Student: The target is a bacterial glycosyltransferase, or possibly one domain of it: MSNQVAAVVVTYNRKAILCQCLAAIHGQTRRPDRIIIMDNGSADGTYEELAAQGLLTADTVFVRFPRTGAPPGPSGRA

The starting design is a 90-residue minibinder: PSNILKIKPKRNKKTGKITVTVEYAGKKETKEVPPGKILVIVVDKKTKELKVVVLDLKDFDLSKYVTSDNNYVVVIFFGDFEGPIEIDID

Predicted structure:
Amino acid sequence: MSNQVAAVVVTYNRKAILCQCLAAIHGQTRRPDRIIIMDNGSADGTYEELAAQGLLTADTVFVRFPRTGAPPGPSGRA
Amino acid sequence: PSNILKIKPKRNKKTGKITVTVEYAGKKETKEVPPGKILVIVVDKKTKELKVVVLDLKDFDLSKYVTSDNNYVVVIFFGDFEGPIEIDID
């Protein structure tokens, strides 16, 4: 349908909480039209865990930023 | 563009609390977002109304906020949230 709902998830080294958030999103009767995950350079196996659990659906964009001490790049790019 | 939703977090370095200012169509809302809470932003694109709600993850129900074709809804799950987010909603 239209682009009425966006879920923005900002994460760093918190893969368990991120999985809980994504599970809550996927359990919604009205799901977001887009899910944007902005990873600030996690080193805890975040991406691998999401892939293993099947949480990177077709409506999901995962954007990882290198850890440089700077803010992440433009959020709209996800 | 005139339909930009601006989301501006600010973290108090002493307490760790995050305060988020949301701006749309000349309207401004500011909310404190405790750790583990989520932010739900609801816009009515026809009336230019802005509503901002802070929820527990367990109370999260998107169907409550998408009630007409004029609504635009953003849900933000905070971690280390450092920079502004700007969304063109049209």

Tutor: Every structure and binding outcome here is predicted, and none is measured.

Student: What do the binder mutations V75I and D80E do in the first trial?

Tutor: Computed binding stays about level with the starting design, our template. Position 75, in strand 6, keeps its backbone hydrogen bonds to target A6 and V8, and the larger isoleucine reaches A7. In the following loop, E80 keeps the backbone bond to target N40 and adds contact with Y12. These extra contacts bring no clear gain, so neither mutation is kept.

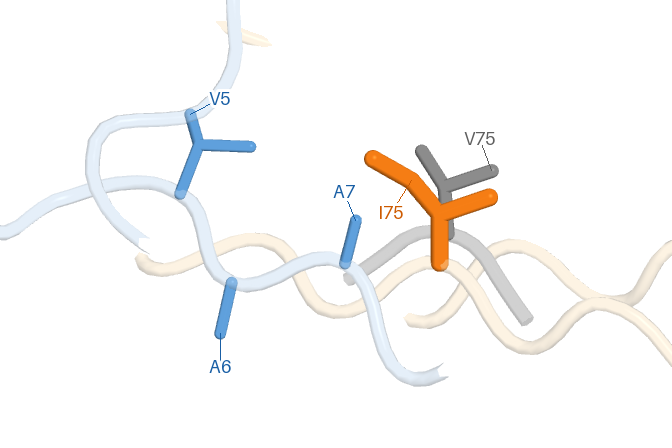
V75I beside target V5, A6 and A7, with the old side chain gray, the new one orange and target residues blue. Each close-up shows one of several predicted models, with close polar atoms joined by dashes; the text follows the consensus of the predictions, so the two can differ.

Student: What about G83E, in a binder loop?

Tutor: The score shows no real change, and the template stands. Neither glycine nor glutamate makes lasting contact with the target, so the new charge apparently has no partner.

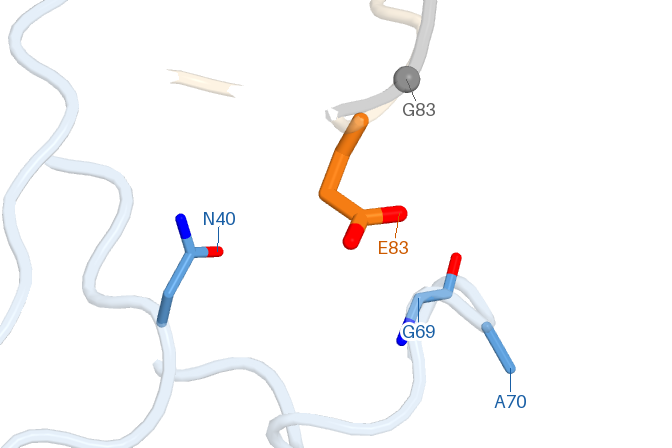
G83E with target N40, G69 and A70.

Student: And I85F, in strand 7?

Tutor: Predicted binding is much the same. Isoleucine grazes target V8 and S75, while the larger ring rests against target G73 and P74. There seems to be room for bulk but little reward, and we keep isoleucine.

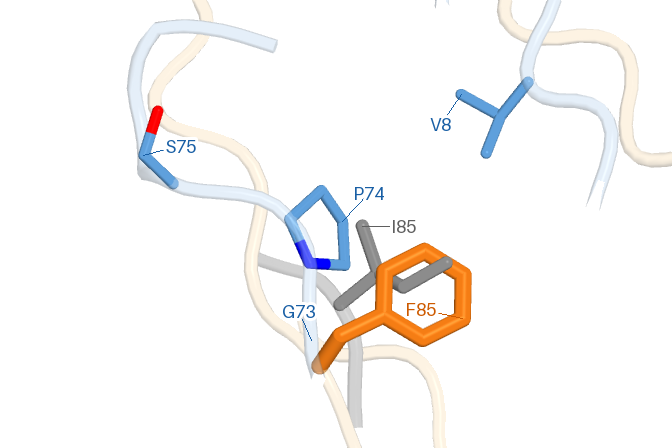
I85F with target V8, G73, P74 and S75.

Student: How does the pair of loop mutations L62Q and P84K fare?

Tutor: Computed binding goes down, so both are dropped. L62 nestles among target V5, Q28, R30 and P32, with a backbone hydrogen bond to Q28. Glutamine retains only V5 and R30, and binder F60 also loses Q28. Position 84 has little contact before or after, so I suspect the polar replacement for leucine, though this trial cannot separate them.

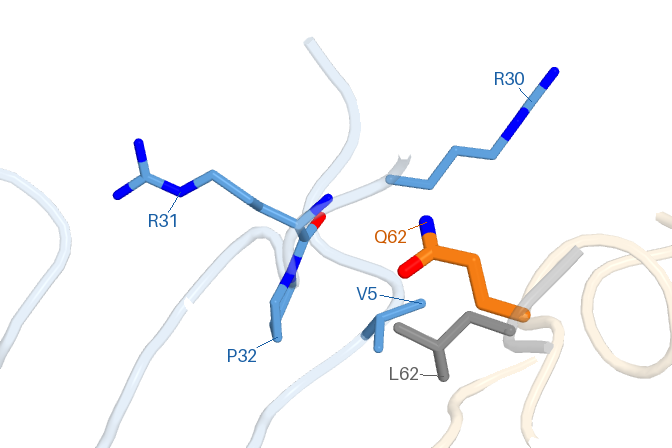
L62Q with target V5, R30, R31 and P32, the old binder overlaid on the new pose.

Student: What happens with D69Q in the loop and I76S in strand 6?

Tutor: That design is inferior by the score and is set aside. Position 69 stays peripheral, while the small, polar S76 forms backbone bonds with target V10. The pose shifts, however, and binder L62 loses target V5 and R30. That may outweigh the new pairing, but neither mutation can be blamed alone.

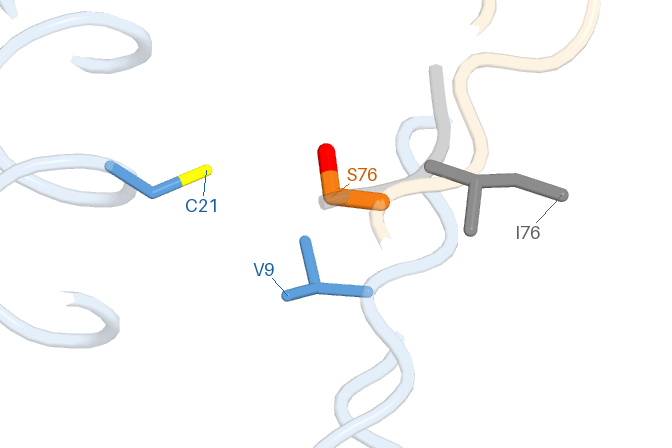
I76S with target V9 and C21, the old binder overlaid on the new pose.

Student: Does F77M, also in strand 6, change anything?

Tutor: Computed binding holds steady, and the template stays. Like phenylalanine, methionine pairs its backbone with target V8 and V10 and lies against V9, C21 and I25. A flexible hydrophobic chain seems to serve as well as the ring.

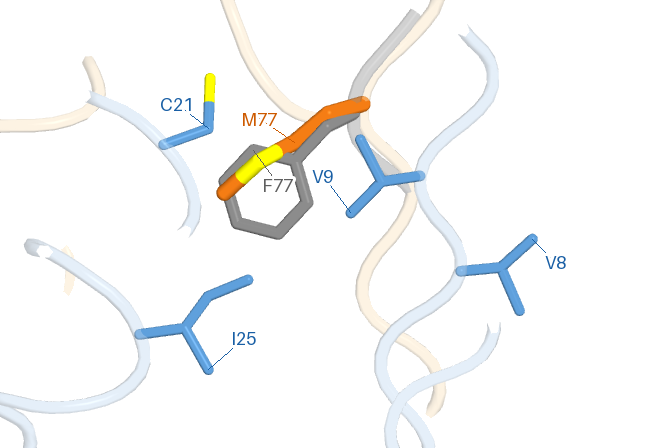
F77M with target V8, V9, C21 and I25.

Student: Suppose L62Q comes with F77W?

Tutor: Down goes computed binding, and we keep neither. Q62 gains a hydrogen bond to the backbone of target R31 but again loses Q28 and P32. Tryptophan preserves the strand pairing and the C21 contact while losing V9 and I25. It may fit poorly, although L62Q is common to this decline and the earlier one.

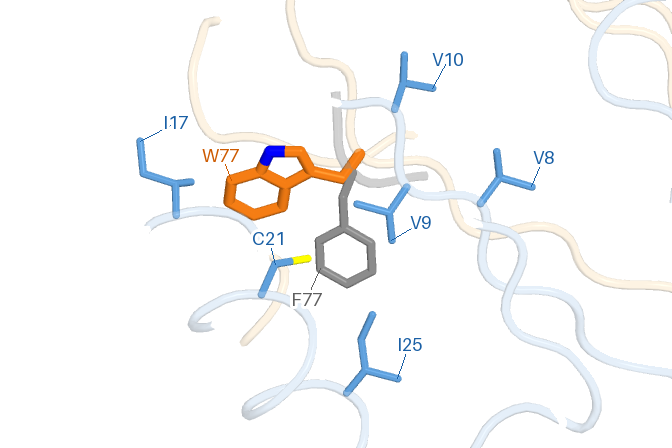
F77W with target V8, V9, V10, I17, C21 and I25.

Student: What about F77G with I85M?

Tutor: By the score it is roughly a tie, leaving the template unchanged. Glycine gives up the hydrophobic contacts and the backbone bond to target V10. Meanwhile M85 meets target V8 and P74, and binder V75 reaches A7. Either those compensate or the ring matters less than it appears to; the contacts don't settle it.

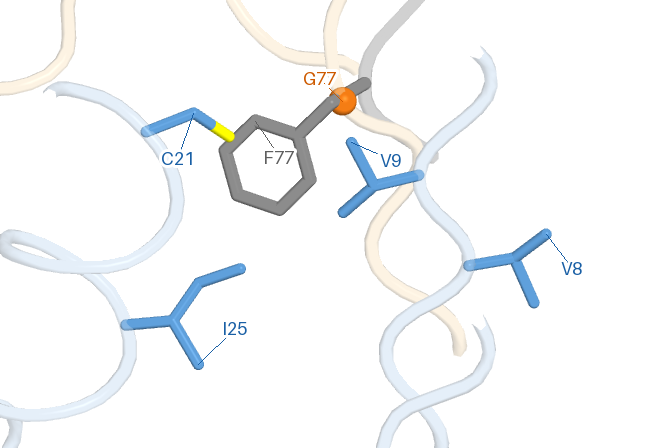
F77G with target V8, V9, C21 and I25.

Student: How do V66P in the loop and V74L in strand 6 turn out?

Tutor: Computed binding falls, so both are discarded. L74 sits more firmly against target A6, but P66 loses valine's light contacts with Q4, V5 and R30. Binder N71 also loses its backbone bond to Q4. Proline may constrain the loop awkwardly, though the leucine could contribute.

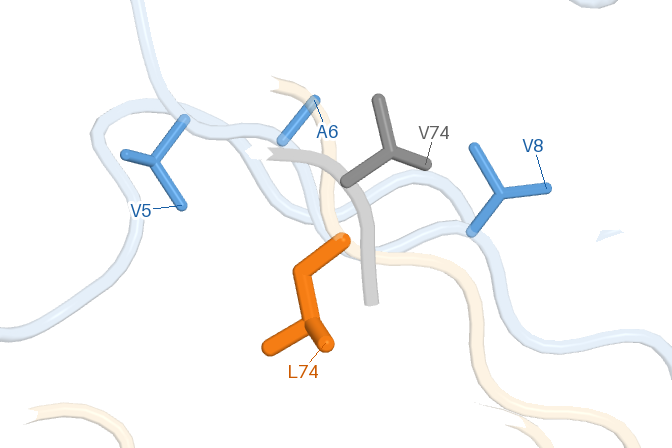
V74L with target V5, A6 and V8.

Student: And T67N, in that same loop?

Tutor: Computed binding goes up, and this becomes the template. Threonine has no stable contact, whereas N67 makes a backbone hydrogen bond to target N3. The pose shifts too: binder V66 settles against target V5, and Y72 now pairs with Q4 and A6, as V73 did before. Since the new bond uses the backbone, asparagine may help by changing the loop's shape.

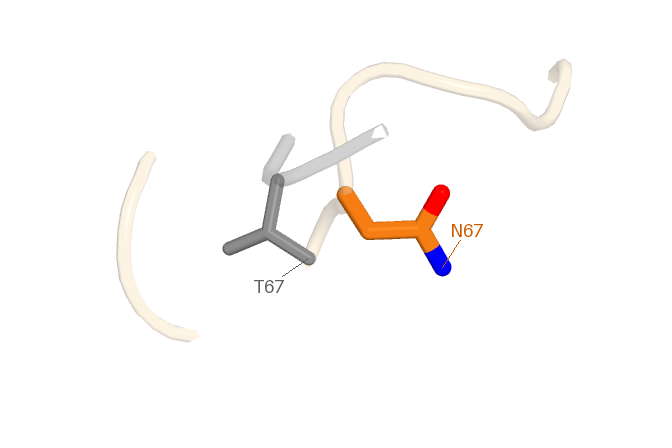
T67N, with no target residue near enough to be drawn.

Student: What follows from the loop mutations L57I and N70V?

Tutor: The result is inferior to the new template by the score, so neither stays. I57 touches target Q20 and C21 just as leucine does. V70 loses asparagine's backbone bond to target N3, and binder N71 loses some contact with Q4. A branched hydrophobic residue may suit this polar turn badly, but it is not tested alone.

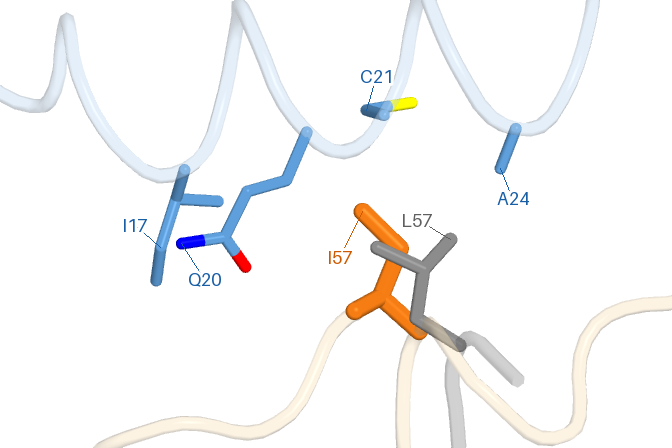
L57I with target I17, Q20, C21 and A24.

Student: What about Y72Q in strand 6 with E86H in strand 7?

Tutor: Predicted binding weakens, and the template stands. Y72 pairs with target Q4 and A6 and covers V5. Glutamine instead bonds to the backbone of N3 and touches Q4, while H86 only skims target G76. The pose shifts and binder V73 pairs with Q4 again, suggesting that the strand slips back toward its starting alignment.

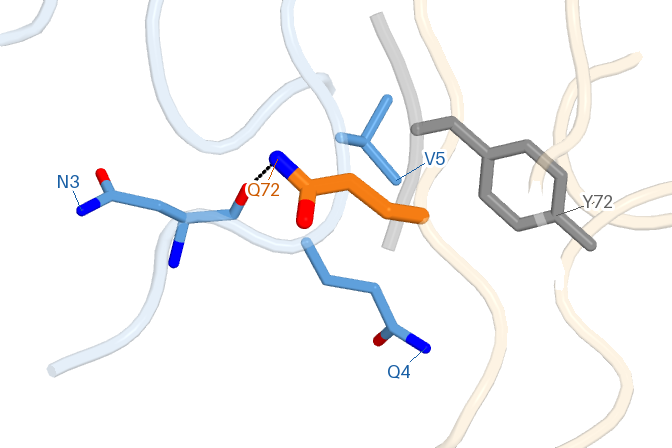
Y72Q with target N3, Q4 and V5.

Student: What does L62H do by itself?

Tutor: Computed binding drops sharply, so leucine stays. Histidine still touches target V5 and P32 and forms hydrogen bonds to Q28 and the backbone of R30. But it loses leucine's backbone bond to Q28 and its close fit against R30 and R31. Together with the glutamine trials, this suggests the site prefers a nonpolar side chain even when polar ones find partners.

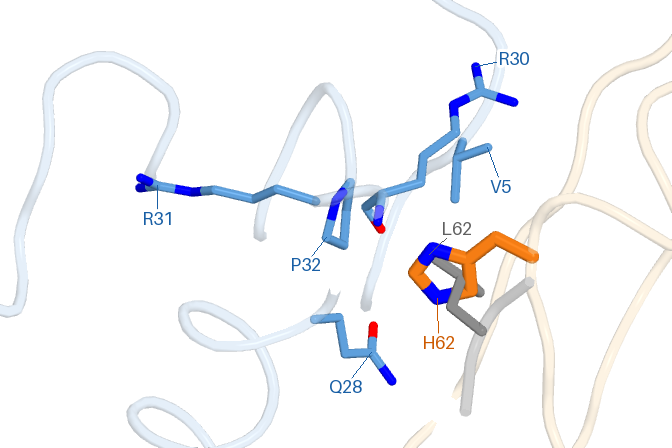
L62H with target V5, Q28, R30, R31 and P32.

Student: And N71F with F81N, in the loops flanking strand 6?

Tutor: This pair is superior by the score and makes the new template. F71 trades a hydrogen bond to the backbone of target Q4 for contact with N3 and Q4. N81 gives up the ring's contact with target V10, stays against T11 and Y12, and bonds to the backbone of Y12. Binder I76, E82 and I87 also gain contacts with target V9, Y12 and M38, respectively. Asparagine's amide suits exposed backbone, but the credit belongs to the pair.

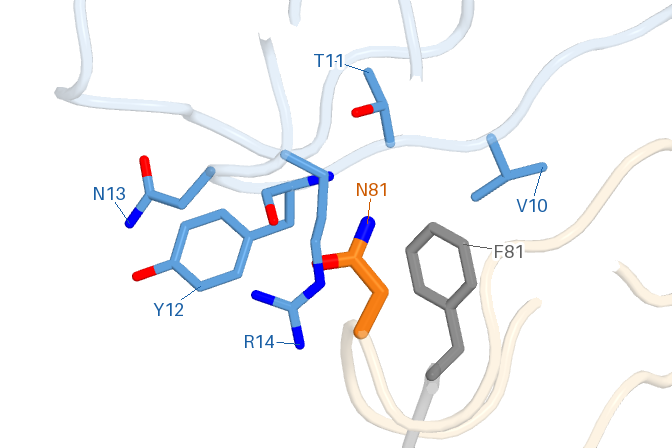
F81N with target V10, T11, Y12, N13 and R14.

Student: How does V66P fare alone on this template?

Tutor: Computed binding goes down steeply, and valine is kept. Proline leaves target V5 and makes a backbone bond to R30. The pose shifts, drawing neighboring loop residues toward R30, while binder Y72 loses its pairing with target Q4. Proline's rigid ring probably reshapes the loop at the expense of the strand.

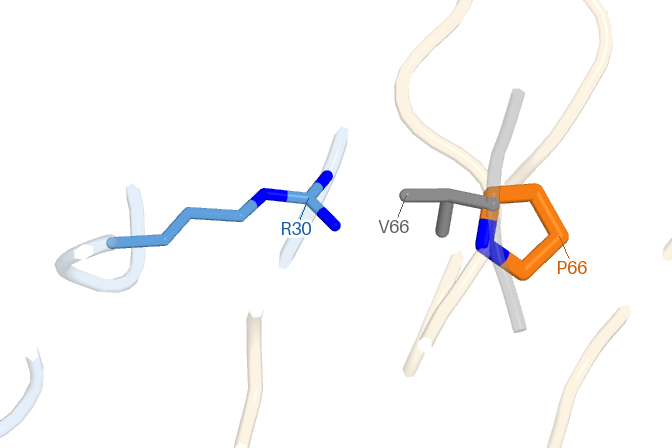
V66P with target R30, the old binder overlaid on the new pose.

Student: What about F71N with E82D, both in loops?

Tutor: Computed binding rises, and both are carried forward. The restored N71 bonds to the backbone of target Q4 again, and binder N67 and N70 regain backbone bonds to N3. The shorter D82 only brushes target Y12 and N40, where glutamate sits closer. The recovered polar network is a plausible cause, though the mutations are not separated.

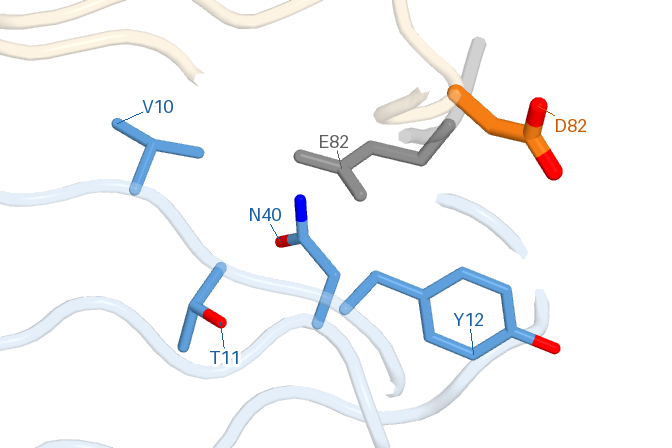
E82D with target V10, T11, Y12 and N40.

Student: Which design is best overall?

Tutor: That last one, which carries T67N, F81N and E82D. It is far superior to the start by the score, with a confidently predicted interface: PSNILKIKPKRNKKTGKITVTVEYAGKKETKEVPPGKILVIVVDKKTKELKVVVLDLKDFDLSKYVNSDNNYVVVIFFGDNDGPIEIDID

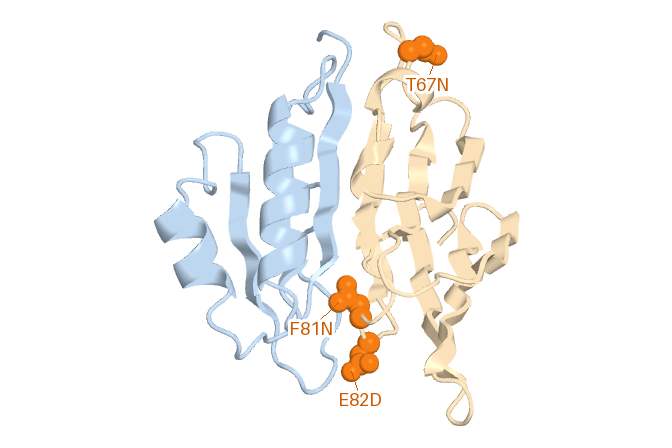
The final complex, with the target pale blue, the binder pale orange and side chains that differ from the start as orange spheres.

Student: So what does this target want from a binder?

Tutor: The predictions favor a strand paired along target Q4, A6, V8 and V10, here through the backbones of binder Y72, V74 and I76. Hydrophobic side chains accompany it: I76 and F78 cover target V9 and the helix around C21, L57 meets that helix too, and I85 and I87 touch V10 and M38. Among the loop residues, the clearest preferences are leucine at 62, against target V5, Q28, R30 and P32, and valine at 66, against V5.

At the strand's ends, the predictions favor small polar residues. Binder asparagines 67, 70 and 71 engage target N3 and Q4, N81 bonds to the backbone of V10 and Y12, and D80 forms a salt bridge with R14.

They disfavor polar replacements at 62 and proline at 66. Valine at 70, glutamine at 72 and serine at 76 also look risky, though each appears only alongside another mutation. Added bulk at 75 or 85 brings no clear predicted gain on the starting template, so extra contact alone is a poor guide.